Nanobody designs against a DUF2591 domain-containing protein from Betaproteobacteria

Target sequence: MKVSELKDELLDYWVAKANGVIEVHVVDAHCLVDHMPWKPSINWSQGGPIIEREGINLGHSLEAGSENCVAYMRSGRNRQKGLTPLVAAMRCYVDFKFGEEVSD

Starting nanobody, numbered sequentially like the target: QVQLAESGGGLVQPGGSLRLSCSASGGKKKPNRMGWYRQAPGKQRELVASIFASRASNTNYADSVKGRFTISRDNVEKRVYLEMNNLKPEDTAVYYCNALEGLKDYWGQGTQVTVSS

In silico complex, binder last:
């Protein structure tokens, strides 16, 4: 599965695994970690600390297309796009930890 | 399916060192992540260190072990090590090797590390 195609609870799942979380429960298309909603791809209070800790760069593309938010590591690598800055950043983080594809 | 075998645990004095080893066998895919977790009596299992399968090896460490512990992987990426230096009594726990293959976490049987005078 390509990281560039991860979204919603599946993207949130792999972000938790990148953090080393043992138990991630998917219930009704949402992730739970420690019995609490885990949504770093839409919740800045959860995704923002990851962006800050990892030094993820955020940007916007002027190119035509729906996914014009971009994210990449300080090295310029692990470049990912998204509909929002958080989606791009969380895909970038998963790419950084697991590579461009994850085995499911 | 993945089978994990740990070795290297034991009794050591404070300030001492140990090296844990874990070998993985079986499995059909390269693990997405391998690592070490620990569980002290009466506590939940916690991450100690992990190493990822990305093009550049990435690692995570628990804050309590940064600068003292080092995770590494051998040439075939199915064996991991944990070098533990400057051991403290609070490092006493059962240490478990972990591998994330696909969506499943696999666990070893654990090896006891005891840091005591």

All structures and outcomes below were computed rather than measured, and they remain unverified predictions.

The first design carried N58Y in CDR2, and predicted affinity fell. The binder's Asn58 had rested against target Phe96 and hydrogen-bonded to its backbone. With tyrosine, the model could not place the nanobody reliably, so the ring may have been too bulky for this spot. The starting sequence remained the current lead.

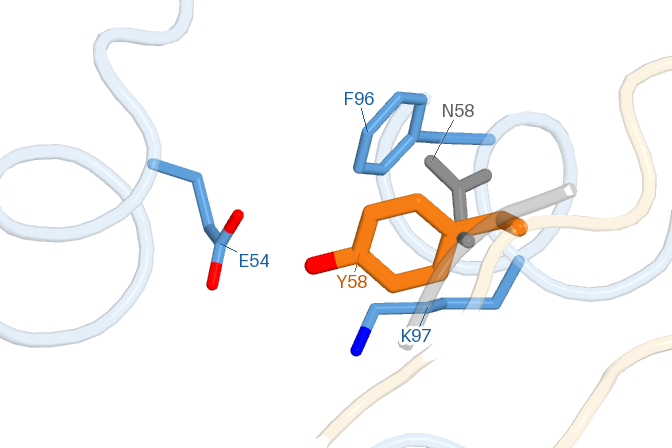
N58Y near target Glu54, Phe96 and Lys97, with the old side chain in gray, the new one in orange and target residues in blue. Each close-up shows one of several predicted models, with close polar atoms joined by dashes; a bond that most other predictions lack is treated as absent in the text.

With S54R/N58V, both in CDR2, predicted affinity rose. Both original residues had hydrogen-bonded to the backbone of target Phe96. The longer Arg54 bonded instead to the backbone of target Asp95 and lay along Lys97, Phe98 and Gly99, while Val58 made nonpolar contact with target Phe96 and Lys97. The binder's Asn32 lost touch with target Trp14. Broader coverage of this helix end may have helped, though the two effects could not be separated here. This design became the current lead.

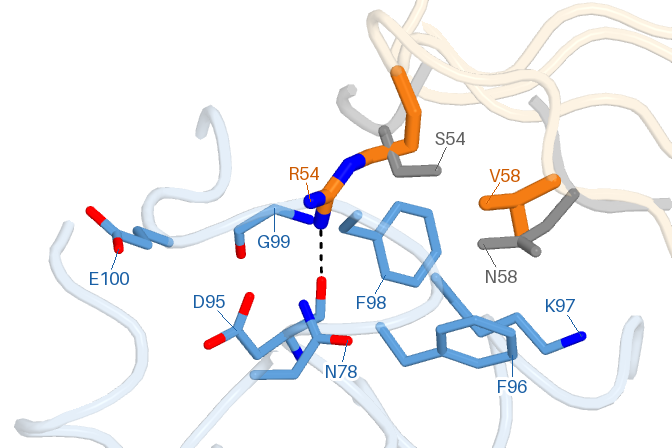
S54R/N58V beside the target stretch from Asp95 to Glu100.

R54T/D105Q brought a steep fall in predicted affinity. It removed both the long reach of Arg54 in CDR2 and the charge of Asp105 in CDR3, which had formed a salt bridge with target Lys17. No dependable complex emerged, and either loss could have been responsible.

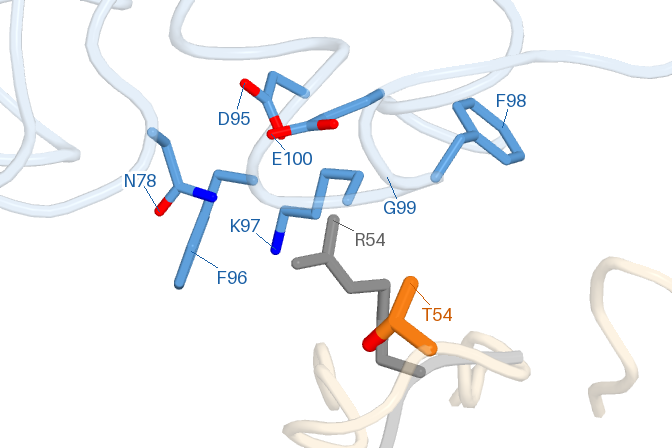
R54T laid onto the earlier design's pose, near target Asn78 and Asp95 to Glu100.

L103R, in CDR3, raised predicted affinity greatly. Leu103 had touched target Tyr13, Trp14 and Asp104, with its backbone hydrogen-bonded to Tyr13. Arginine kept that bond and the aromatic contacts and added a salt bridge to target Asp104. It probably suited the site because its hydrocarbon stem could lie against the rings while its charged tip met the acid.

In the binder's CDR1, Lys29 and Asn32 gained hydrogen bonds to the backbone of target Asp104 and Ser103, respectively, and Asn32 returned to target Trp14. The binder's Arg54 lost its bond to target Asp95. The current lead now carried S54R/N58V/L103R.

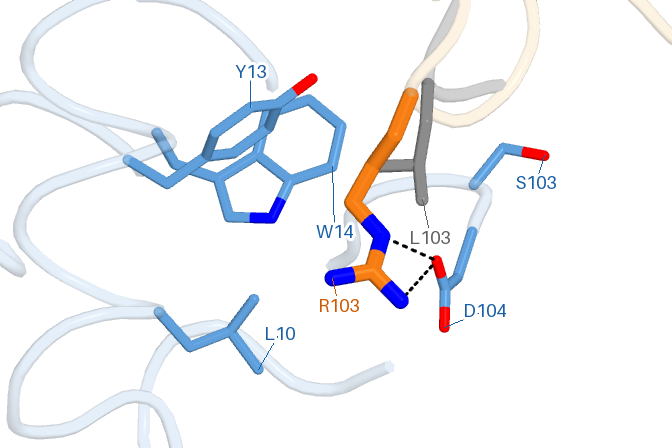
L103R among target Leu10, Tyr13, Trp14, Ser103 and Asp104.

Next came V58N, and predicted affinity fell. Like valine, the restored asparagine touched target Phe96 and Lys97, and it also hydrogen-bonded to Lys97 and the Phe96 backbone. The binder's Arg55 reached target Arg77, but the CDR1 contacts gained in the previous design disappeared. Extra local hydrogen bonds may thus have come at the expense of the fit elsewhere. Valine was kept.

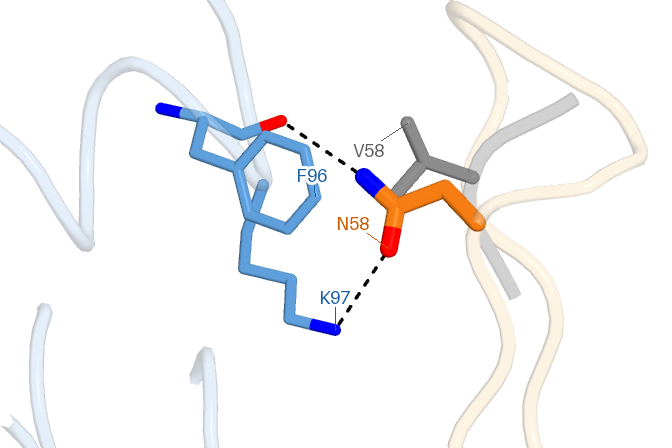
V58N next to target Phe96 and Lys97.

For R33W in CDR1, predicted affinity dropped sharply. Arg33 had hydrogen-bonded to the backbone of target Lys17, and the tryptophan design had no trustworthy binding pose. A broad, rigid indole may not have fitted where the flexible arginine had.

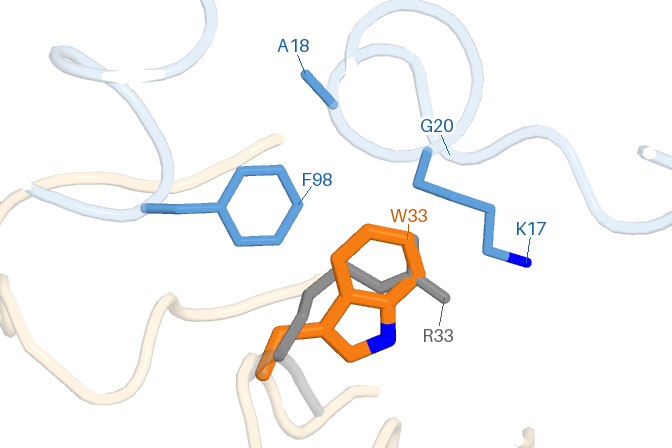
R33W with target Lys17, Ala18, Gly20 and Phe98.

F52K, in CDR2, left predicted affinity about level. The binder's Phe52 had nestled against target Ala18, Lys97 and Phe98. Lysine kept the Phe98 contact and hydrogen-bonded to the backbone of target Phe98 and Glu101. Elsewhere, the binder's Asn60 lost its bond to the backbone of target Ala18 and Val58 left target Phe96, while binder residues Arg33, Leu47 and Asn60 picked up nonpolar contacts. Gains and losses seemed to cancel, and the current lead kept phenylalanine.

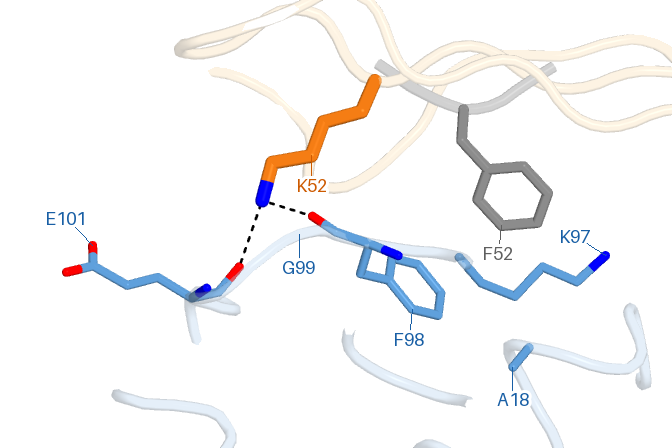
F52K near target Ala18, Lys97, Phe98, Gly99 and Glu101.

With F52M, predicted affinity fell a long way. Methionine still touched target Lys97 and Phe98 but no longer Ala18, and the binder's Asn60 and Val58 suffered the same losses as with lysine. Unlike lysine, it brought no hydrogen bonds in exchange, which may explain the difference.

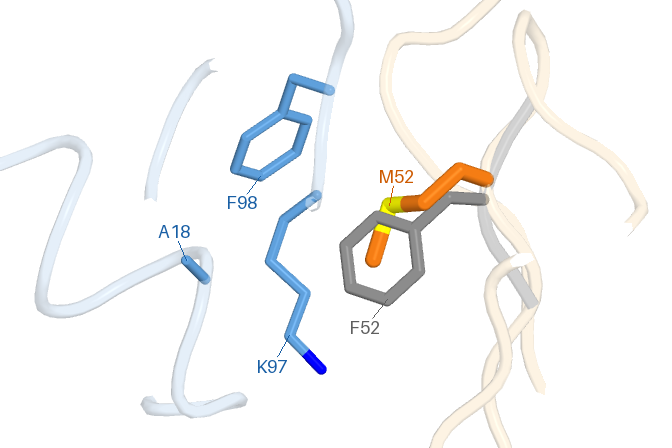
F52M beside target Ala18, Lys97 and Phe98.

D105H in CDR3 lowered predicted affinity. The salt bridge to target Lys17 became a hydrogen bond, and the histidine ring leaned on target Ile22, which the binder's Arg45 no longer touched. The binder's Arg103 lost its backbone bond to target Tyr13 and Leu100 left target Phe98, although Lys29 gained a bond to target Ser103. A largely neutral ring was probably a poorer partner for lysine than a carboxylate.

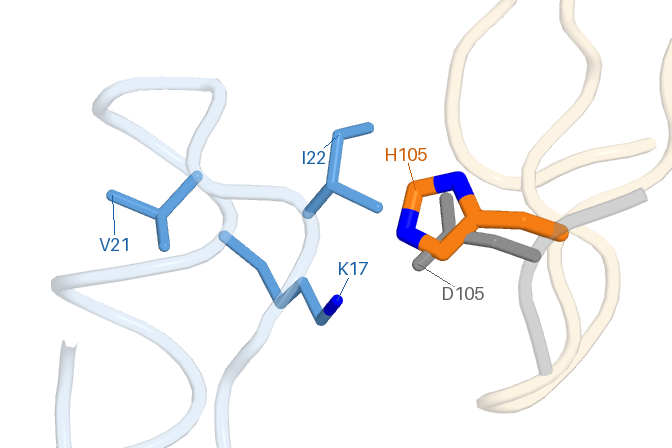
D105H near target Lys17, Val21 and Ile22.

The design with K29S/V58I showed a fall in predicted affinity. In CDR1, Lys29 had reached the backbone of target Asp104, whereas the short serine made no lasting contact, and the binder's Asn32 no longer rested on target Ser103. In CDR2, Ile58 touched target Phe96 but lost valine's contact with Lys97. Both sites gave something up, so neither substitution could be singled out.

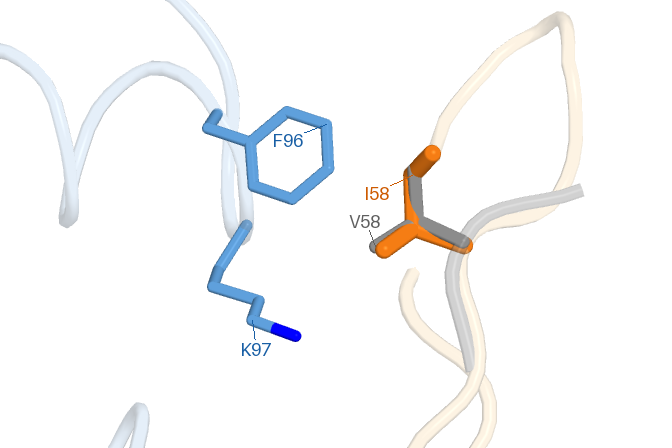
V58I next to target Phe96 and Lys97.

Predicted affinity fell heavily with F52Y. Tyrosine retained the contacts with target Lys97 and Phe98 and hydrogen-bonded to the backbone of target Ala18, while the binder's Asn60 lost its own bond there. The binder's Arg33 also came close to the like charge of target Lys17. The added hydroxyl may have displaced an existing partner and nudged the interface into a repulsive arrangement.

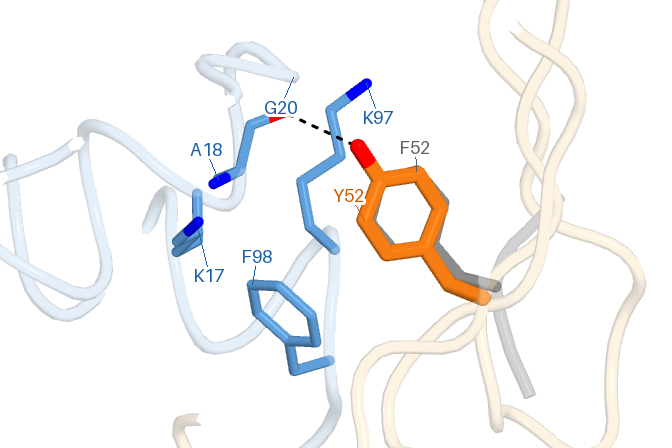
F52Y among target Lys17, Ala18, Gly20, Lys97 and Phe98.

F52R/D105E reduced predicted affinity. Arg52 lay against target Phe98 and Gly99, giving up phenylalanine's contacts with Ala18 and Lys97, while Glu105 preserved the salt bridge to target Lys17. The binder's Val58 left target Lys97 and Asn60 lost its bond to target Ala18, though Lys29 and Arg33 gained contacts with target Ser103 and Phe98, respectively. The losses clustered around position 52, but neither substitution was tested alone.

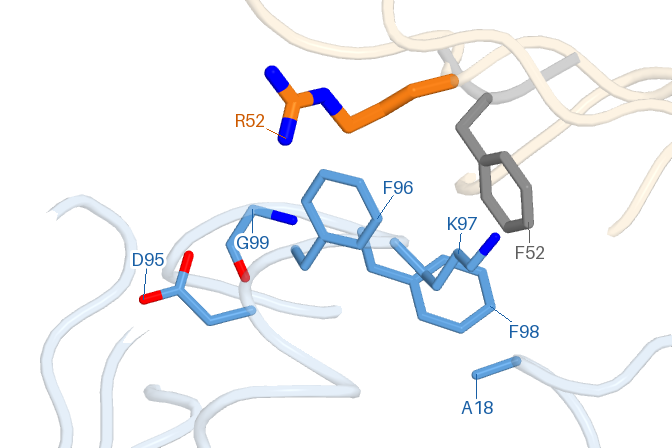
F52R with target Ala18 and the stretch from Asp95 to Gly99.

F52W caused a large fall in predicted affinity. The model found no convincing arrangement of the two proteins, so there were no new contacts to examine. The space that phenylalanine occupied between target Ala18, Lys97 and Phe98 may have been too tight for a double ring.

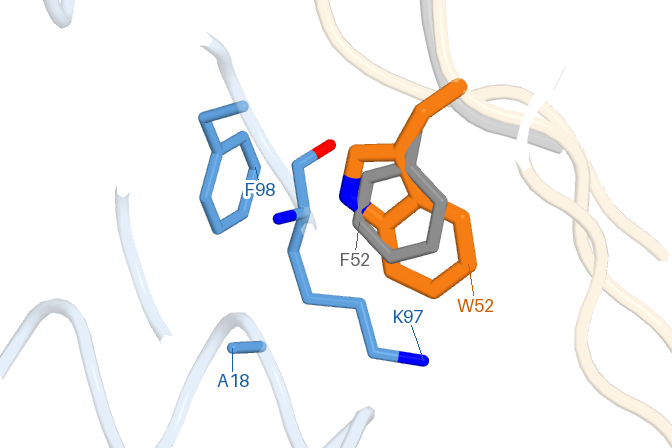
F52W beside target Ala18, Lys97 and Phe98.

With R33I in CDR1, predicted affinity rose. Arginine's hydrogen bond to the backbone of target Lys17 gave way to nonpolar contacts with Lys17 and Phe98. The binder's Leu100 shifted from target Phe98 to Trp14, and Val58 lost touch with target Phe96. Isoleucine plausibly offered a greasy surface without the bulk of tryptophan, while removing a positive charge from beside the target's lysine. R33I was carried into the current lead.

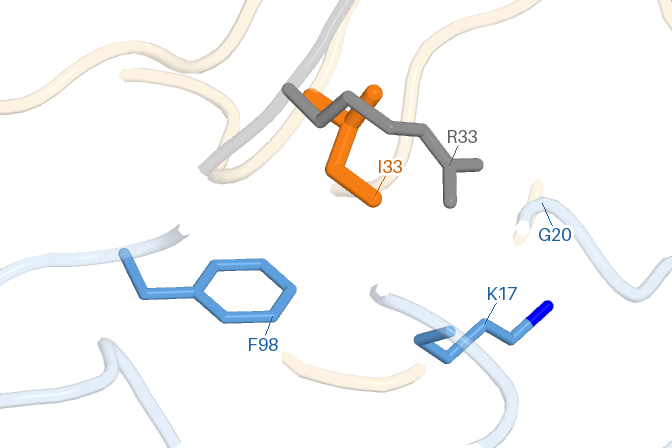
R33I near target Lys17, Gly20 and Phe98.

A53I/G102S sent predicted affinity far down. Ala53 in CDR2 had made no persistent contact, and Gly102 in CDR3 had only grazed target Trp14, Ser103 and Asp104, yet the new design could not be positioned with any certainty. The old contacts did not explain this. Either larger residue might have crowded or reshaped its loop.

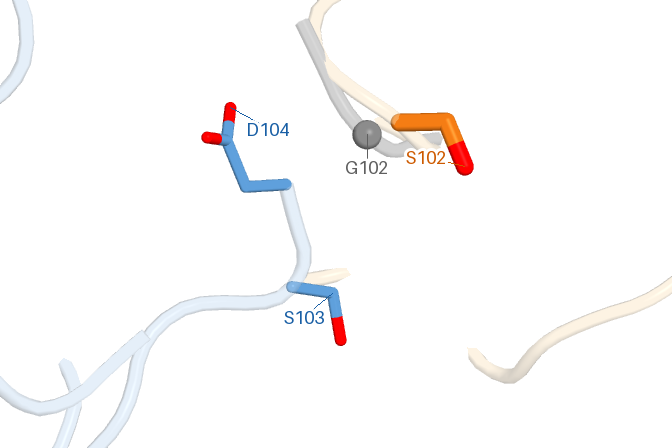
G102S near target Ser103 and Asp104.

E101V made little difference to predicted affinity. Neither glutamate nor valine at this CDR3 position engaged the target consistently, which probably explains why swapping a charged side chain for a nonpolar one was tolerated. The substitution was not kept.

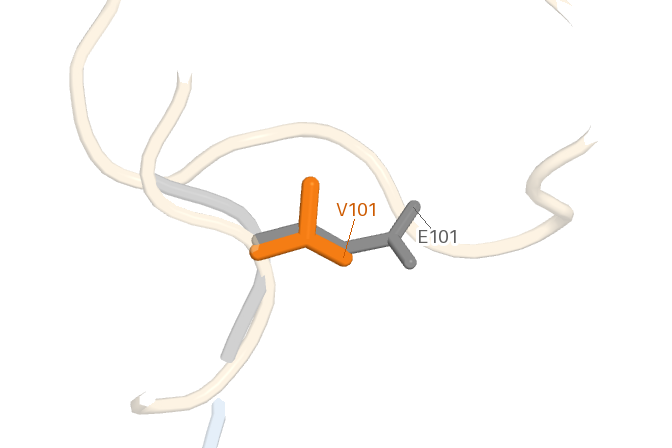
E101V, with no target residue close enough to be drawn.

After L100K in CDR3, predicted affinity was much lower. Leu100 had sat against target Trp14 and Lys17, and the lysine design yielded no reliable pose. The substitution probably spoiled a hydrophobic contact while placing a positive charge next to the target's own.

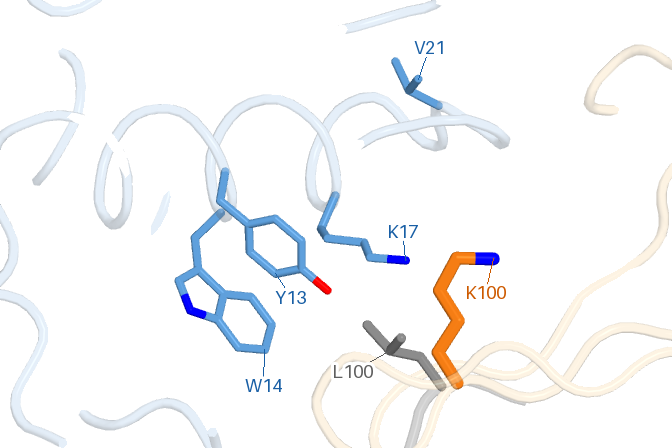
L100K among target Tyr13, Trp14, Lys17 and Val21.

With K104R, predicted affinity was essentially unchanged. The substitution conserved the charge at a CDR3 position where neither side chain held a stable contact with the target. The current lead stayed as it was.

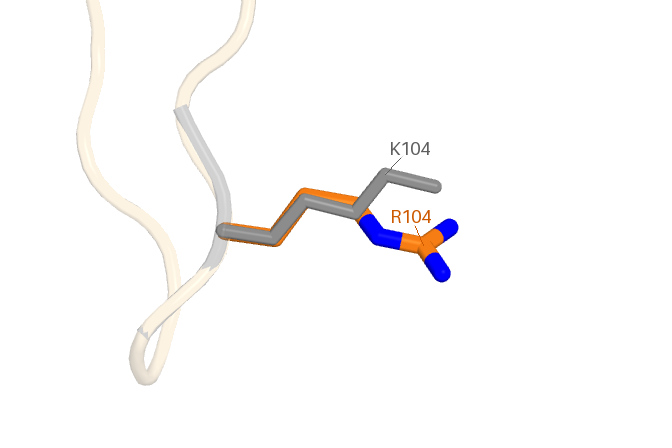
K104R, with no target residue near enough to be drawn.

The best design overall carried R33I/S54R/N58V/L103R. Its interface was modelled with confidence, and its predicted affinity was far above that of the starting nanobody.

Final sequence: QVQLAESGGGLVQPGGSLRLSCSASGGKKKPNIMGWYRQAPGKQRELVASIFARRASVTNYADSVKGRFTISRDNVEKRVYLEMNNLKPEDTAVYYCNALEGRKDYWGQGTQVTVSS

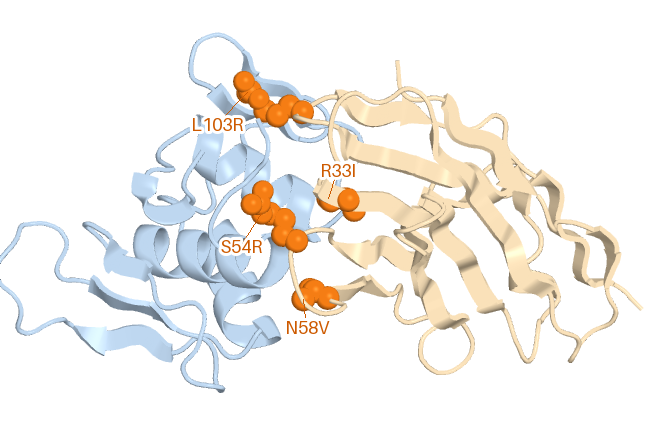
The whole final complex, with the target in pale blue, the binder in pale orange and side chains that differ from the start as orange spheres.

The predictions favored a binder that covered the target's helical patch of Tyr13, Trp14, Lys17, Ala18, Lys97 and Phe98 with moderately sized nonpolar side chains. That meant isoleucine at binder position 33, phenylalanine at 52, valine at 58 and leucine at 100. Lysine was the only replacement at 52 that held its ground in the model, possibly through its backbone hydrogen bonds.

Around that patch, the predictions favored complementary charges. The clearest gain came from the binder's Arg103, lying against target Tyr13 and Trp14 and pairing with Asp104, while an acid at binder position 105 matched target Lys17. Arg54, never tested alone, touched target Phe98 and formed a salt bridge with target Glu101 in the final model. The binder's Lys29 and Asn32 bonded to the backbone of the target's tail. In the framework, Tyr37, Arg45 and Trp107 covered target Ile22, Tyr37 bonded to target Gly20, and Asn60 bonded to target Ala18 and Lys97, though none of these framework positions was varied.

The predictions disfavored tryptophan at binder positions 33 and 52, tyrosine at 52 and 58, methionine at 52, lysine at 100, histidine at 105, and enlarging Ala53 and Gly102 together. The substitutions at binder positions 101 and 104 offered no predicted gain, and an added hydrogen bond was no assurance of higher predicted affinity when other contacts were lost along with it.